# Edits to a minibinder against a Rap1a/Tai family immunity protein

The target is a Rap1a/Tai family immunity protein from Alcaligenaceae.

Target sequence: MFKKRMMSAAAFAAVMATSYSARADDFSSGNYWLPVCQSTVAAQNMLCLAYVRGVWDGITLHEELSKTAPYFCVPKNVTVGQLKDVFLKYLVDTPRNRHLSGDVLVMTSLMQAFPCKQGGSK

Starting binder sequence: SDREFVAELLRRPRAREALAEVFGPEYAEFLYRLFRSYAETGDTGLLSEAMVVRFARDAWRKLKEIES

Predicted complex (target, then binder):
């Protein structure tokens, strides 16, 4: 009785977890983006650039809609290529976090590289 | 249309300068060629059309700054 119920619950949980893991981890994690961002094939490298730009757009949209202060403060004349390089360096330097989602890693890397001064509004 | 917009961007004399200022000089020529392929054939390589158009709008915004 317990073994039958435990197996049924475990089977459901395992199927859901396995399916989710297989689809999500391959596309959205730092492990996916590291080789894309390091690629010497220009089209793949450009894909990394586009991803960073897209994540930045999403963060900006969230800040605007939520009326929150910026999570990071990118200086004038910083290029999108420079932002990609910041993301790539974080991926290279922080292997323990590569399993996390790419959007989290982009946000974290930009927050570390371009902090807003706590009194910066002054 | 979006392809006509991108074609117009590429006809501007300072288009490559705008691309270099927005994306970095190392990406300017690749993006110029990608935009030309898109304008002429609709092919965006690995990027979506939406992303190519977004990049072109970013470049256009910079171009207007440069030209003003």
């Amino acid at each position: 009785m317990f073994k039958k119920r435990m197996m049924s619950a475990a089977a459901f949980a395992a199927v859901m977890a396995t399916s989710y893991s297989a689809r999500a981890d391959d596309f959205s994690s730092g492990n996916y983006w590291l080789p894309v961002c390091q690629s010497t094939v220009a089209a793949q490298n450009m894909l990394c650039l586009a991803y960073v730009r897209g994540v930045w757009d999403g963060i900006t949209l969230h800040e605007e809609l939520s009326k929150t202060a910026p999570y990071f403060c990118v200086p004038k004349n910083v290029t999108v290529g420079q932002l990609k390089d910041v993301f790539l360096k974080y991926l290279v330097d922080t292997p323990r976090n590569r399993h996390l989602s790419g959007d989290v890693l982009v946000m974290t890397s930009l927050m570390q590289a371009f902090p807003c001064k706590q009194g910066g509004s002054k | 249309s979006d392809r006509e917009f991108v074609a117009e961007l590429l006809r501007r004399p300072r288009a490559r300068e705008a691309l270099a200022e927005v994306f970095g000089p190392e990406y300017a020529e690749f993006l110029y060629r990608l935009f030309r392929s898109y304008a002429e054939t609709g092919d965006t390589g690995l990027l979506s059309e939406a992303m190519v158009v977004r990049f072109a709008r970013d470049a256009w915004r910079k171009l207007k700054e440069i030209e003003s």

All structures and effects on binding described here are computed rather than measured, and may be mistaken.

## E21R

E21R reverses a charge in helix 2 of the binder, where the glutamate only grazes target T79. The variant performs about as well in silico as the starting design, and the edit is not kept. The arginine makes the same glancing contact with T79, which suggests that this side chain is too peripheral for its charge to matter much.

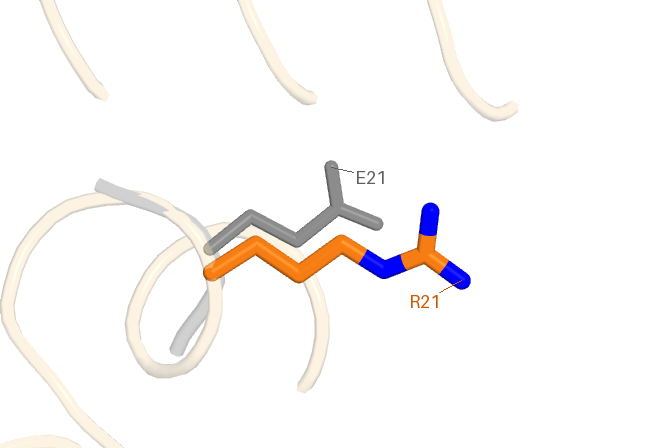
Binder edit E21R, with the old side chain in gray and the new one in orange; target residues, blue in close-ups, are too distant to be drawn here. Throughout, dashed lines are the polar contacts of just the one model drawn; the discussion ignores those that don't recur across predictions.

## E21R and F55L

This variant pairs E21R with F55L in helix 4. Binder E21 lies at the fringe of target T79, while F55 rests against target L49, A50 and R53. The pair outperforms the starting design in silico, and both edits are carried forward.

R21 remains marginal, L55 packs only against target R53 in this model, and binder L47 loses contact with target M46. Since E21R alone makes little difference, the gain probably comes from F55L, whose smaller hydrophobic side chain may fit more easily.

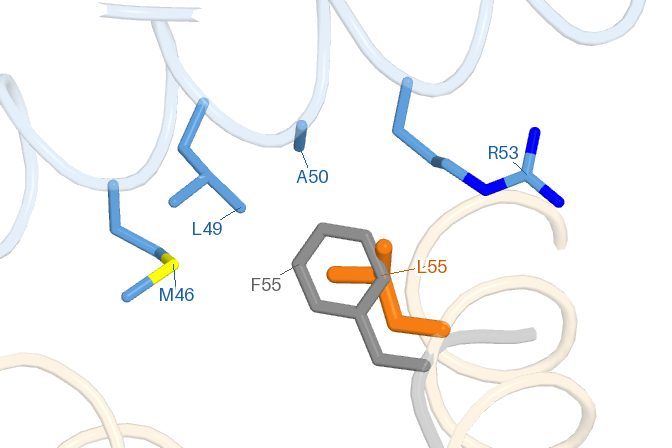
Binder edit F55L beside target M46, L49, A50 and R53.

## L55Q

L55Q puts a polar amide in place of the helix 4 leucine that leans on target R53. The variant is a far poorer predicted binder than the best design so far and is dropped. It cannot be placed reliably on the target, so its contacts are unknown. A plausible reason is that glutamine would have to shed water beside a largely nonpolar surface.

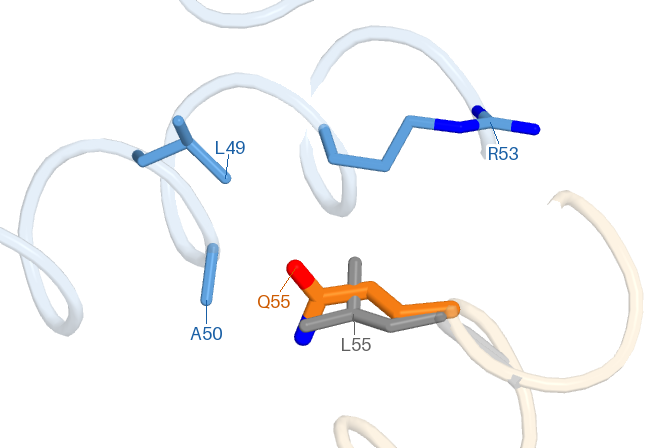
Binder edit L55Q, overlaid on the earlier design's pose, with target L49, A50 and R53.

## G24Q

G24Q adds a side chain in the loop between binder helices 2 and 3, where the glycine just brushes target T79. In silico, it underperforms the best design so far by a wide margin, and G24 stays. No dependable model of the complex emerges. Glycine allows backbone angles that other residues disfavor, and the turn may need these to position its neighbors, binder V22 and F23, for their backbone hydrogen bonds to target V80 and G81.

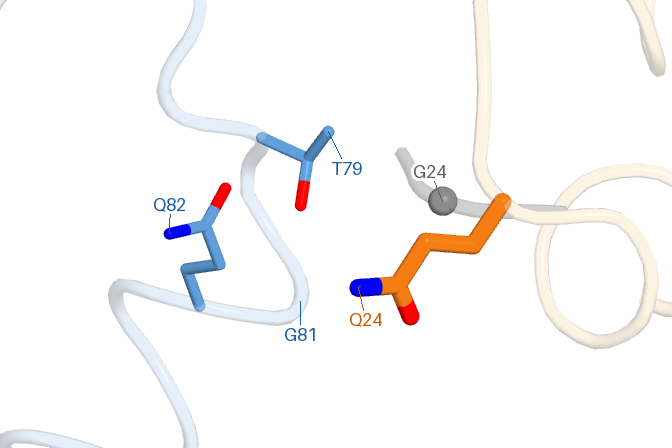
Binder edit G24Q, superimposed on the earlier design's pose, with target T79, G81 and Q82.

## V22H

In helix 2, V22H replaces a valine whose backbone hydrogen-bonds to that of target V80. The result is a poorer predicted binder than the best design so far, so valine is retained. H22 preserves the bond and adds packing against V80, while binder R54 gains contact with target D57. These additions do not explain the decline, although partly burying a polar imidazole may carry a cost.

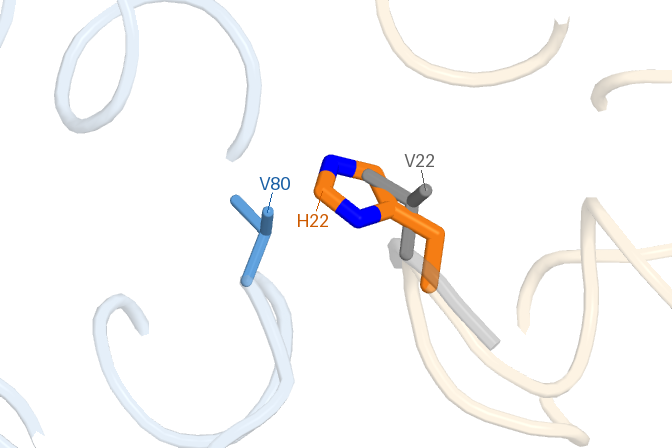
Binder edit V22H next to target V80.

## L19I

L19I moves the branch point of a helix 2 side chain that has no persistent contact with the target. This variant outperforms the best design so far in silico, and L19I joins E21R and F55L. The isoleucine makes no lasting contact either, so the interface offers no direct explanation. It may act through the binder's internal packing.

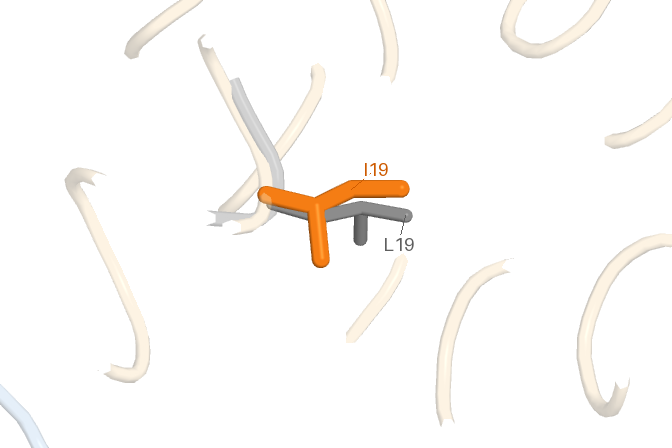
Binder edit L19I, with no target residue near enough to be shown.

## F30D

F30D exchanges an aromatic ring in helix 3, lying against target A42, A43 and M46, for a short acidic side chain. The variant is a far better predicted binder than the best design so far, and the edit is carried forward.

D30 still touches target A42 and M46, but not A43. Binder L34 and L47 now pack against target M46. Binder Y27 gives up its contact with M46 and its hydrogen bond to target N45, and gains packing against target K84. Removing the ring may let the surrounding residues settle more favorably, and aspartate may also suit a site that is partly open to water.

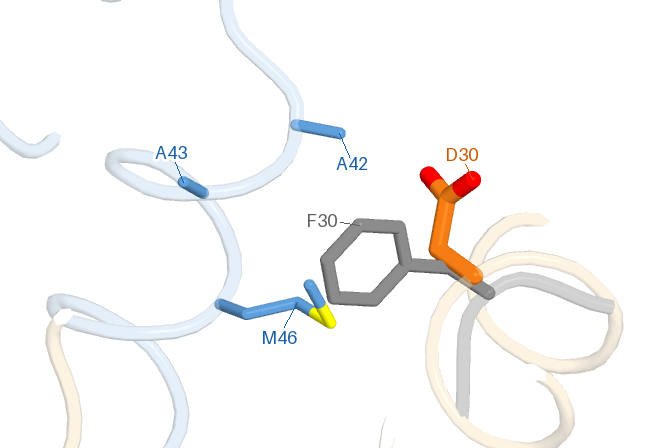
Binder edit F30D with target A42, A43 and M46.

## G24P

G24P places a proline at the loop glycine that skims target T79. Predicted binding is far poorer than for the best design so far, and the edit is discarded. As with glutamine, the binder finds no well-defined position on the target. That both a flexible side chain and a rigid ring fare so badly supports the idea that this turn needs glycine's backbone freedom or small size.

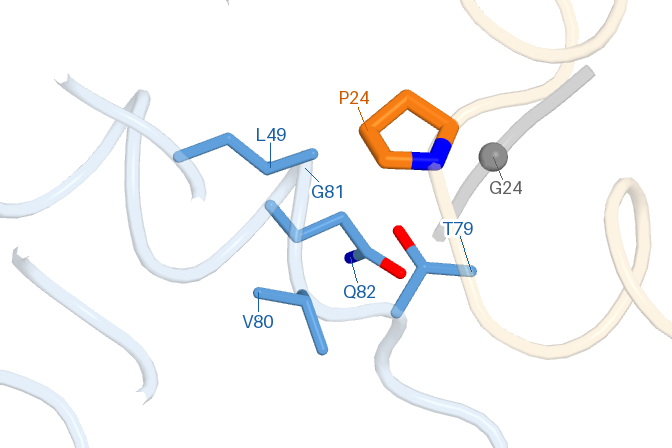
Binder edit G24P, laid over the earlier design's pose, with target L49, T79, V80, G81 and Q82.

## L55F

L55F restores the starting residue in helix 4, where the leucine now contacts both target A50 and R53. The reversion underperforms the best design so far in silico, so leucine stays.

F55 reaches target L49 as well as A50 and R53. Binder M51 shifts from target L47 toward target R53 and G54, and binder R54 and D58 stop packing against R53. The ring seems to win its extra reach by displacing its neighbors, in keeping with the earlier gain attributed to F55L.

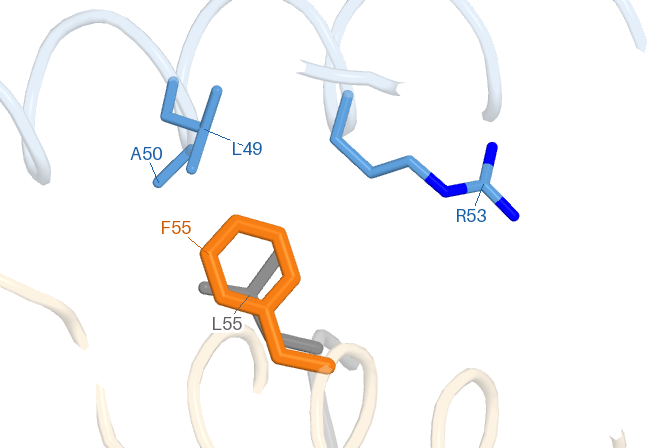
Binder edit L55F facing target L49, A50 and R53.

## D30Y

D30Y introduces tyrosine at the helix 3 aspartate that sits against target A42 and M46. Compared with the best design so far, this is a much poorer predicted binder, and it is not kept.

Y30 touches target A42, A43 and M46, as the original phenylalanine does. Binder Y27 returns to target N45 and M46, binder L34 and L47 lose M46, and binder M51 loses target L47. An aromatic ring here appears to undo much of the arrangement that accompanies aspartate.

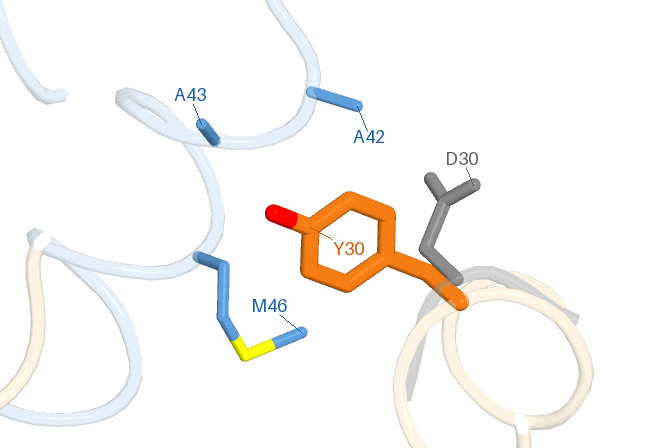
Binder edit D30Y alongside target A42, A43 and M46.

## R54Y

R54Y removes a positive charge from helix 4, where the binder's arginine lies against target R53. The variant underperforms in silico, leaving the best design so far unchanged.

Y54 packs against target R53 and D57 and hydrogen-bonds to both. However, binder D58 no longer packs against R53, and binder M51 parts from target L47. The new bonds may not repay that disruption, or the loss of a positive charge near the acidic D57.

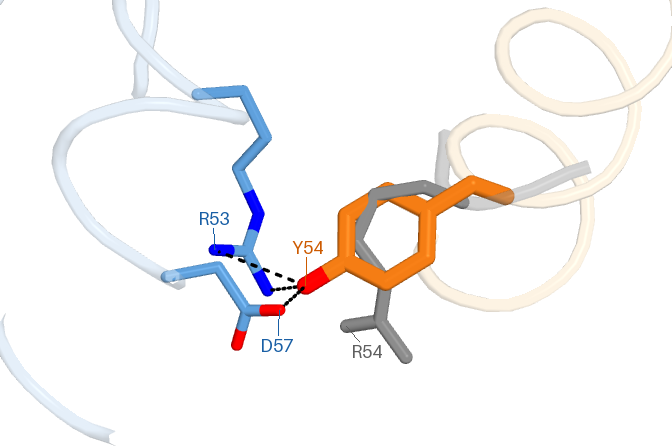
Binder edit R54Y with target R53 and D57.

## D30M

D30M puts a flexible, nonpolar side chain in helix 3, where aspartate contacts target A42 and M46. It heavily underperforms the best design so far in silico, and D30 is retained.

M30 touches only target M46. Binder Y27 regains its hydrogen bond to target N45 and stops packing against target K84, while binder L47 and M51 lose target M46 and L47, respectively. Phenylalanine, tyrosine and methionine all trail aspartate, so aromaticity alone is unlikely to be the problem. Small size, negative charge or both may be what counts.

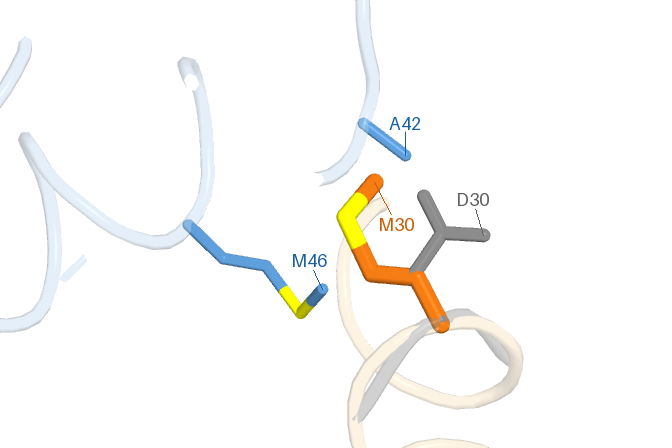
Binder edit D30M near target A42 and M46.

## L34M

L34M swaps the helix 3 leucine that rests on target M46 for a longer, unbranched side chain. As a predicted binder, the variant is on a par with the best design so far, which keeps its leucine. M34 maintains the contact with M46, and binder L31 gains one with target L49. Either hydrophobic residue seems able to fill this role.

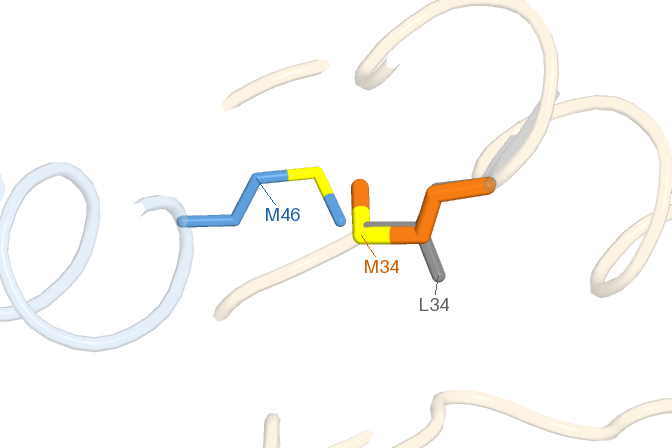
Binder edit L34M beside target M46.

## L46A and M51V

L46A and M51V shorten two binder side chains together. L46, in the loop before helix 4, lies against target A43, Q44 and L47, while M51, in helix 4, contacts target L47 and A50. The combination is a far poorer predicted binder than the best design so far, and neither edit is adopted.

A46 scarcely reaches target A43 and L47, and V51 only brushes A50. Binder L47 also loses target M46, and binder R54 loses its packing against target R53. Reduced hydrophobic coverage is the likely cause, but the share due to each edit is unknown.

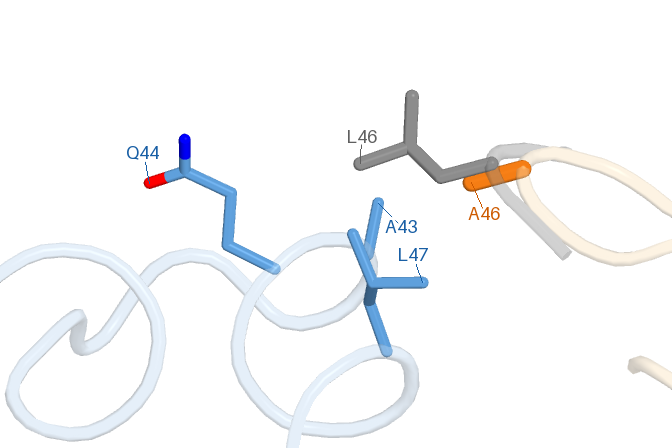
Binder edit L46A with target A43, Q44 and L47.

## F23L

F23L replaces the helix 2 phenylalanine that packs against target L49 and V80 and forms a backbone hydrogen bond with target G81. In silico, the variant greatly underperforms the best design so far, so F23 stays.

L23 keeps the hydrogen bond and the V80 contact, but touches target M46 instead of L49. Binder D30 and L34 lose M46, and binder Y27 loses its packing against target K84. The ring's span from L49 to V80 may help to hold helix 3 in position.

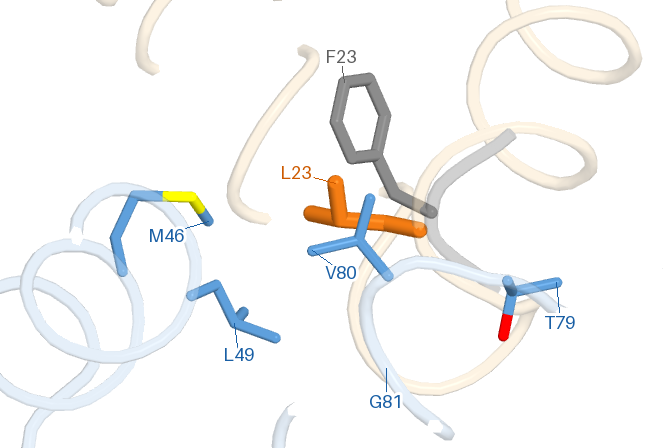
Binder edit F23L among target M46, L49, T79, V80 and G81.

## S37A and L55F

S37A alters a helix 3 serine with no sustained target contact, and L55F replaces the helix 4 leucine that touches target A50 and R53. Together they give a poorer predicted binder than the best design so far, and both are set aside.

A37 likewise makes no lasting contact. F55 again adds target L49, and binder M51 again moves from target L47 to target R53 and G54. Binder Y27 and R54 lose their packing against target K84 and R53, respectively. L55F underperforms on its own, so it could account for this result without any effect from S37A.

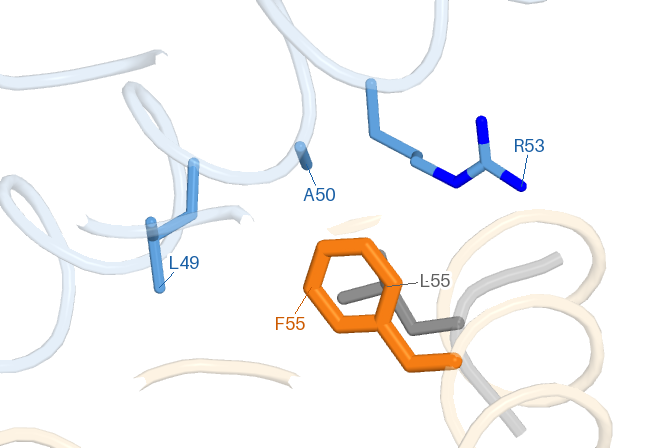
Binder edit L55F, from the variant with S37A, beside target L49, A50 and R53.

## L46A and L55K

L46A trims the loop leucine that covers target A43, Q44 and L47, while L55K puts a positive charge where helix 4 meets target A50 and R53. This variant underperforms the best design so far by a large margin in silico and is not kept.

Its placement on the target is too uncertain to assign contacts. Alanine probably sacrifices hydrophobic packing, and lysine may be repelled by target R53, but neither edit is tested alone.

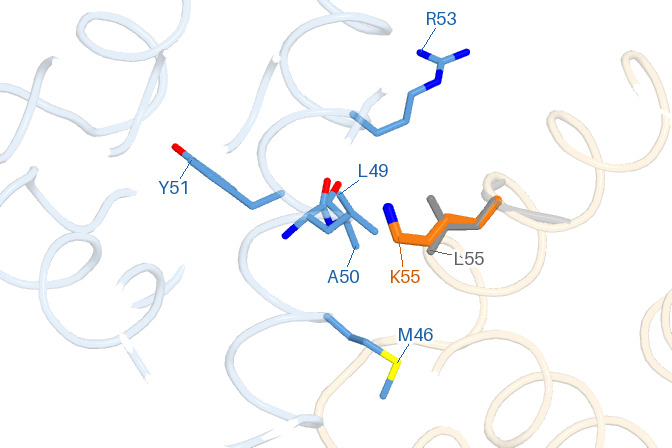
Binder edit L55K, overlaid on the earlier design's pose, with target M46, L49, A50, Y51 and R53.

## The final design and what the target favors

The best design overall carries L19I, E21R, F30D and F55L. It is a far better predicted binder than the starting design, and its interface is modelled with confidence.

Final binder sequence: SDREFVAELLRRPRAREAIARVFGPEYAEDLYRLFRSYAETGDTGLLSEAMVVRLARDAWRKLKEIES

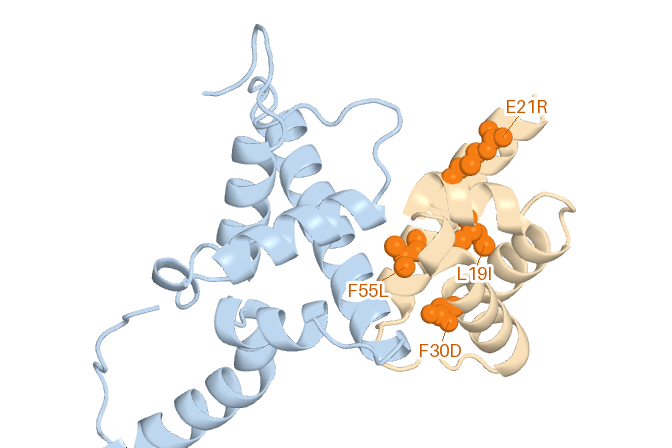
The final complex, with the target in pale blue, the binder in pale orange and side chains that differ from the start as orange spheres.

The predictions favor a binder that covers the target helix around M46, L47, L49 and A50 with well-fitted hydrophobic side chains. Binder L31, L34, L46, L47 and M51 supply much of this cover, and methionine serves about equally well at position 34. At binder position 55, leucine is preferred over phenylalanine and strongly over glutamine. Position 30 favors a small, acidic aspartate over the larger, more hydrophobic residues tried.

Near target V80 and G81, the models favor binder V22 and F23, which make backbone hydrogen bonds, followed by glycine at position 24. The F23 ring also reaches target L49, and isoleucine is preferred to leucine at binder position 19 despite having no persistent target contact. Binder Y27 hydrogen-bonds to target K84 and binder D58 forms a salt bridge with target R53, although neither position is tested by an edit.

The predictions argue against replacing binder G24, shrinking F23, shortening L46 and M51 together, or placing a polar residue at position 55. They also discourage adding bulk merely to gain contacts: histidine at 22, tyrosine at 30 or 54, and phenylalanine at 55 each touch more of the target, yet each gives a poorer predicted binder.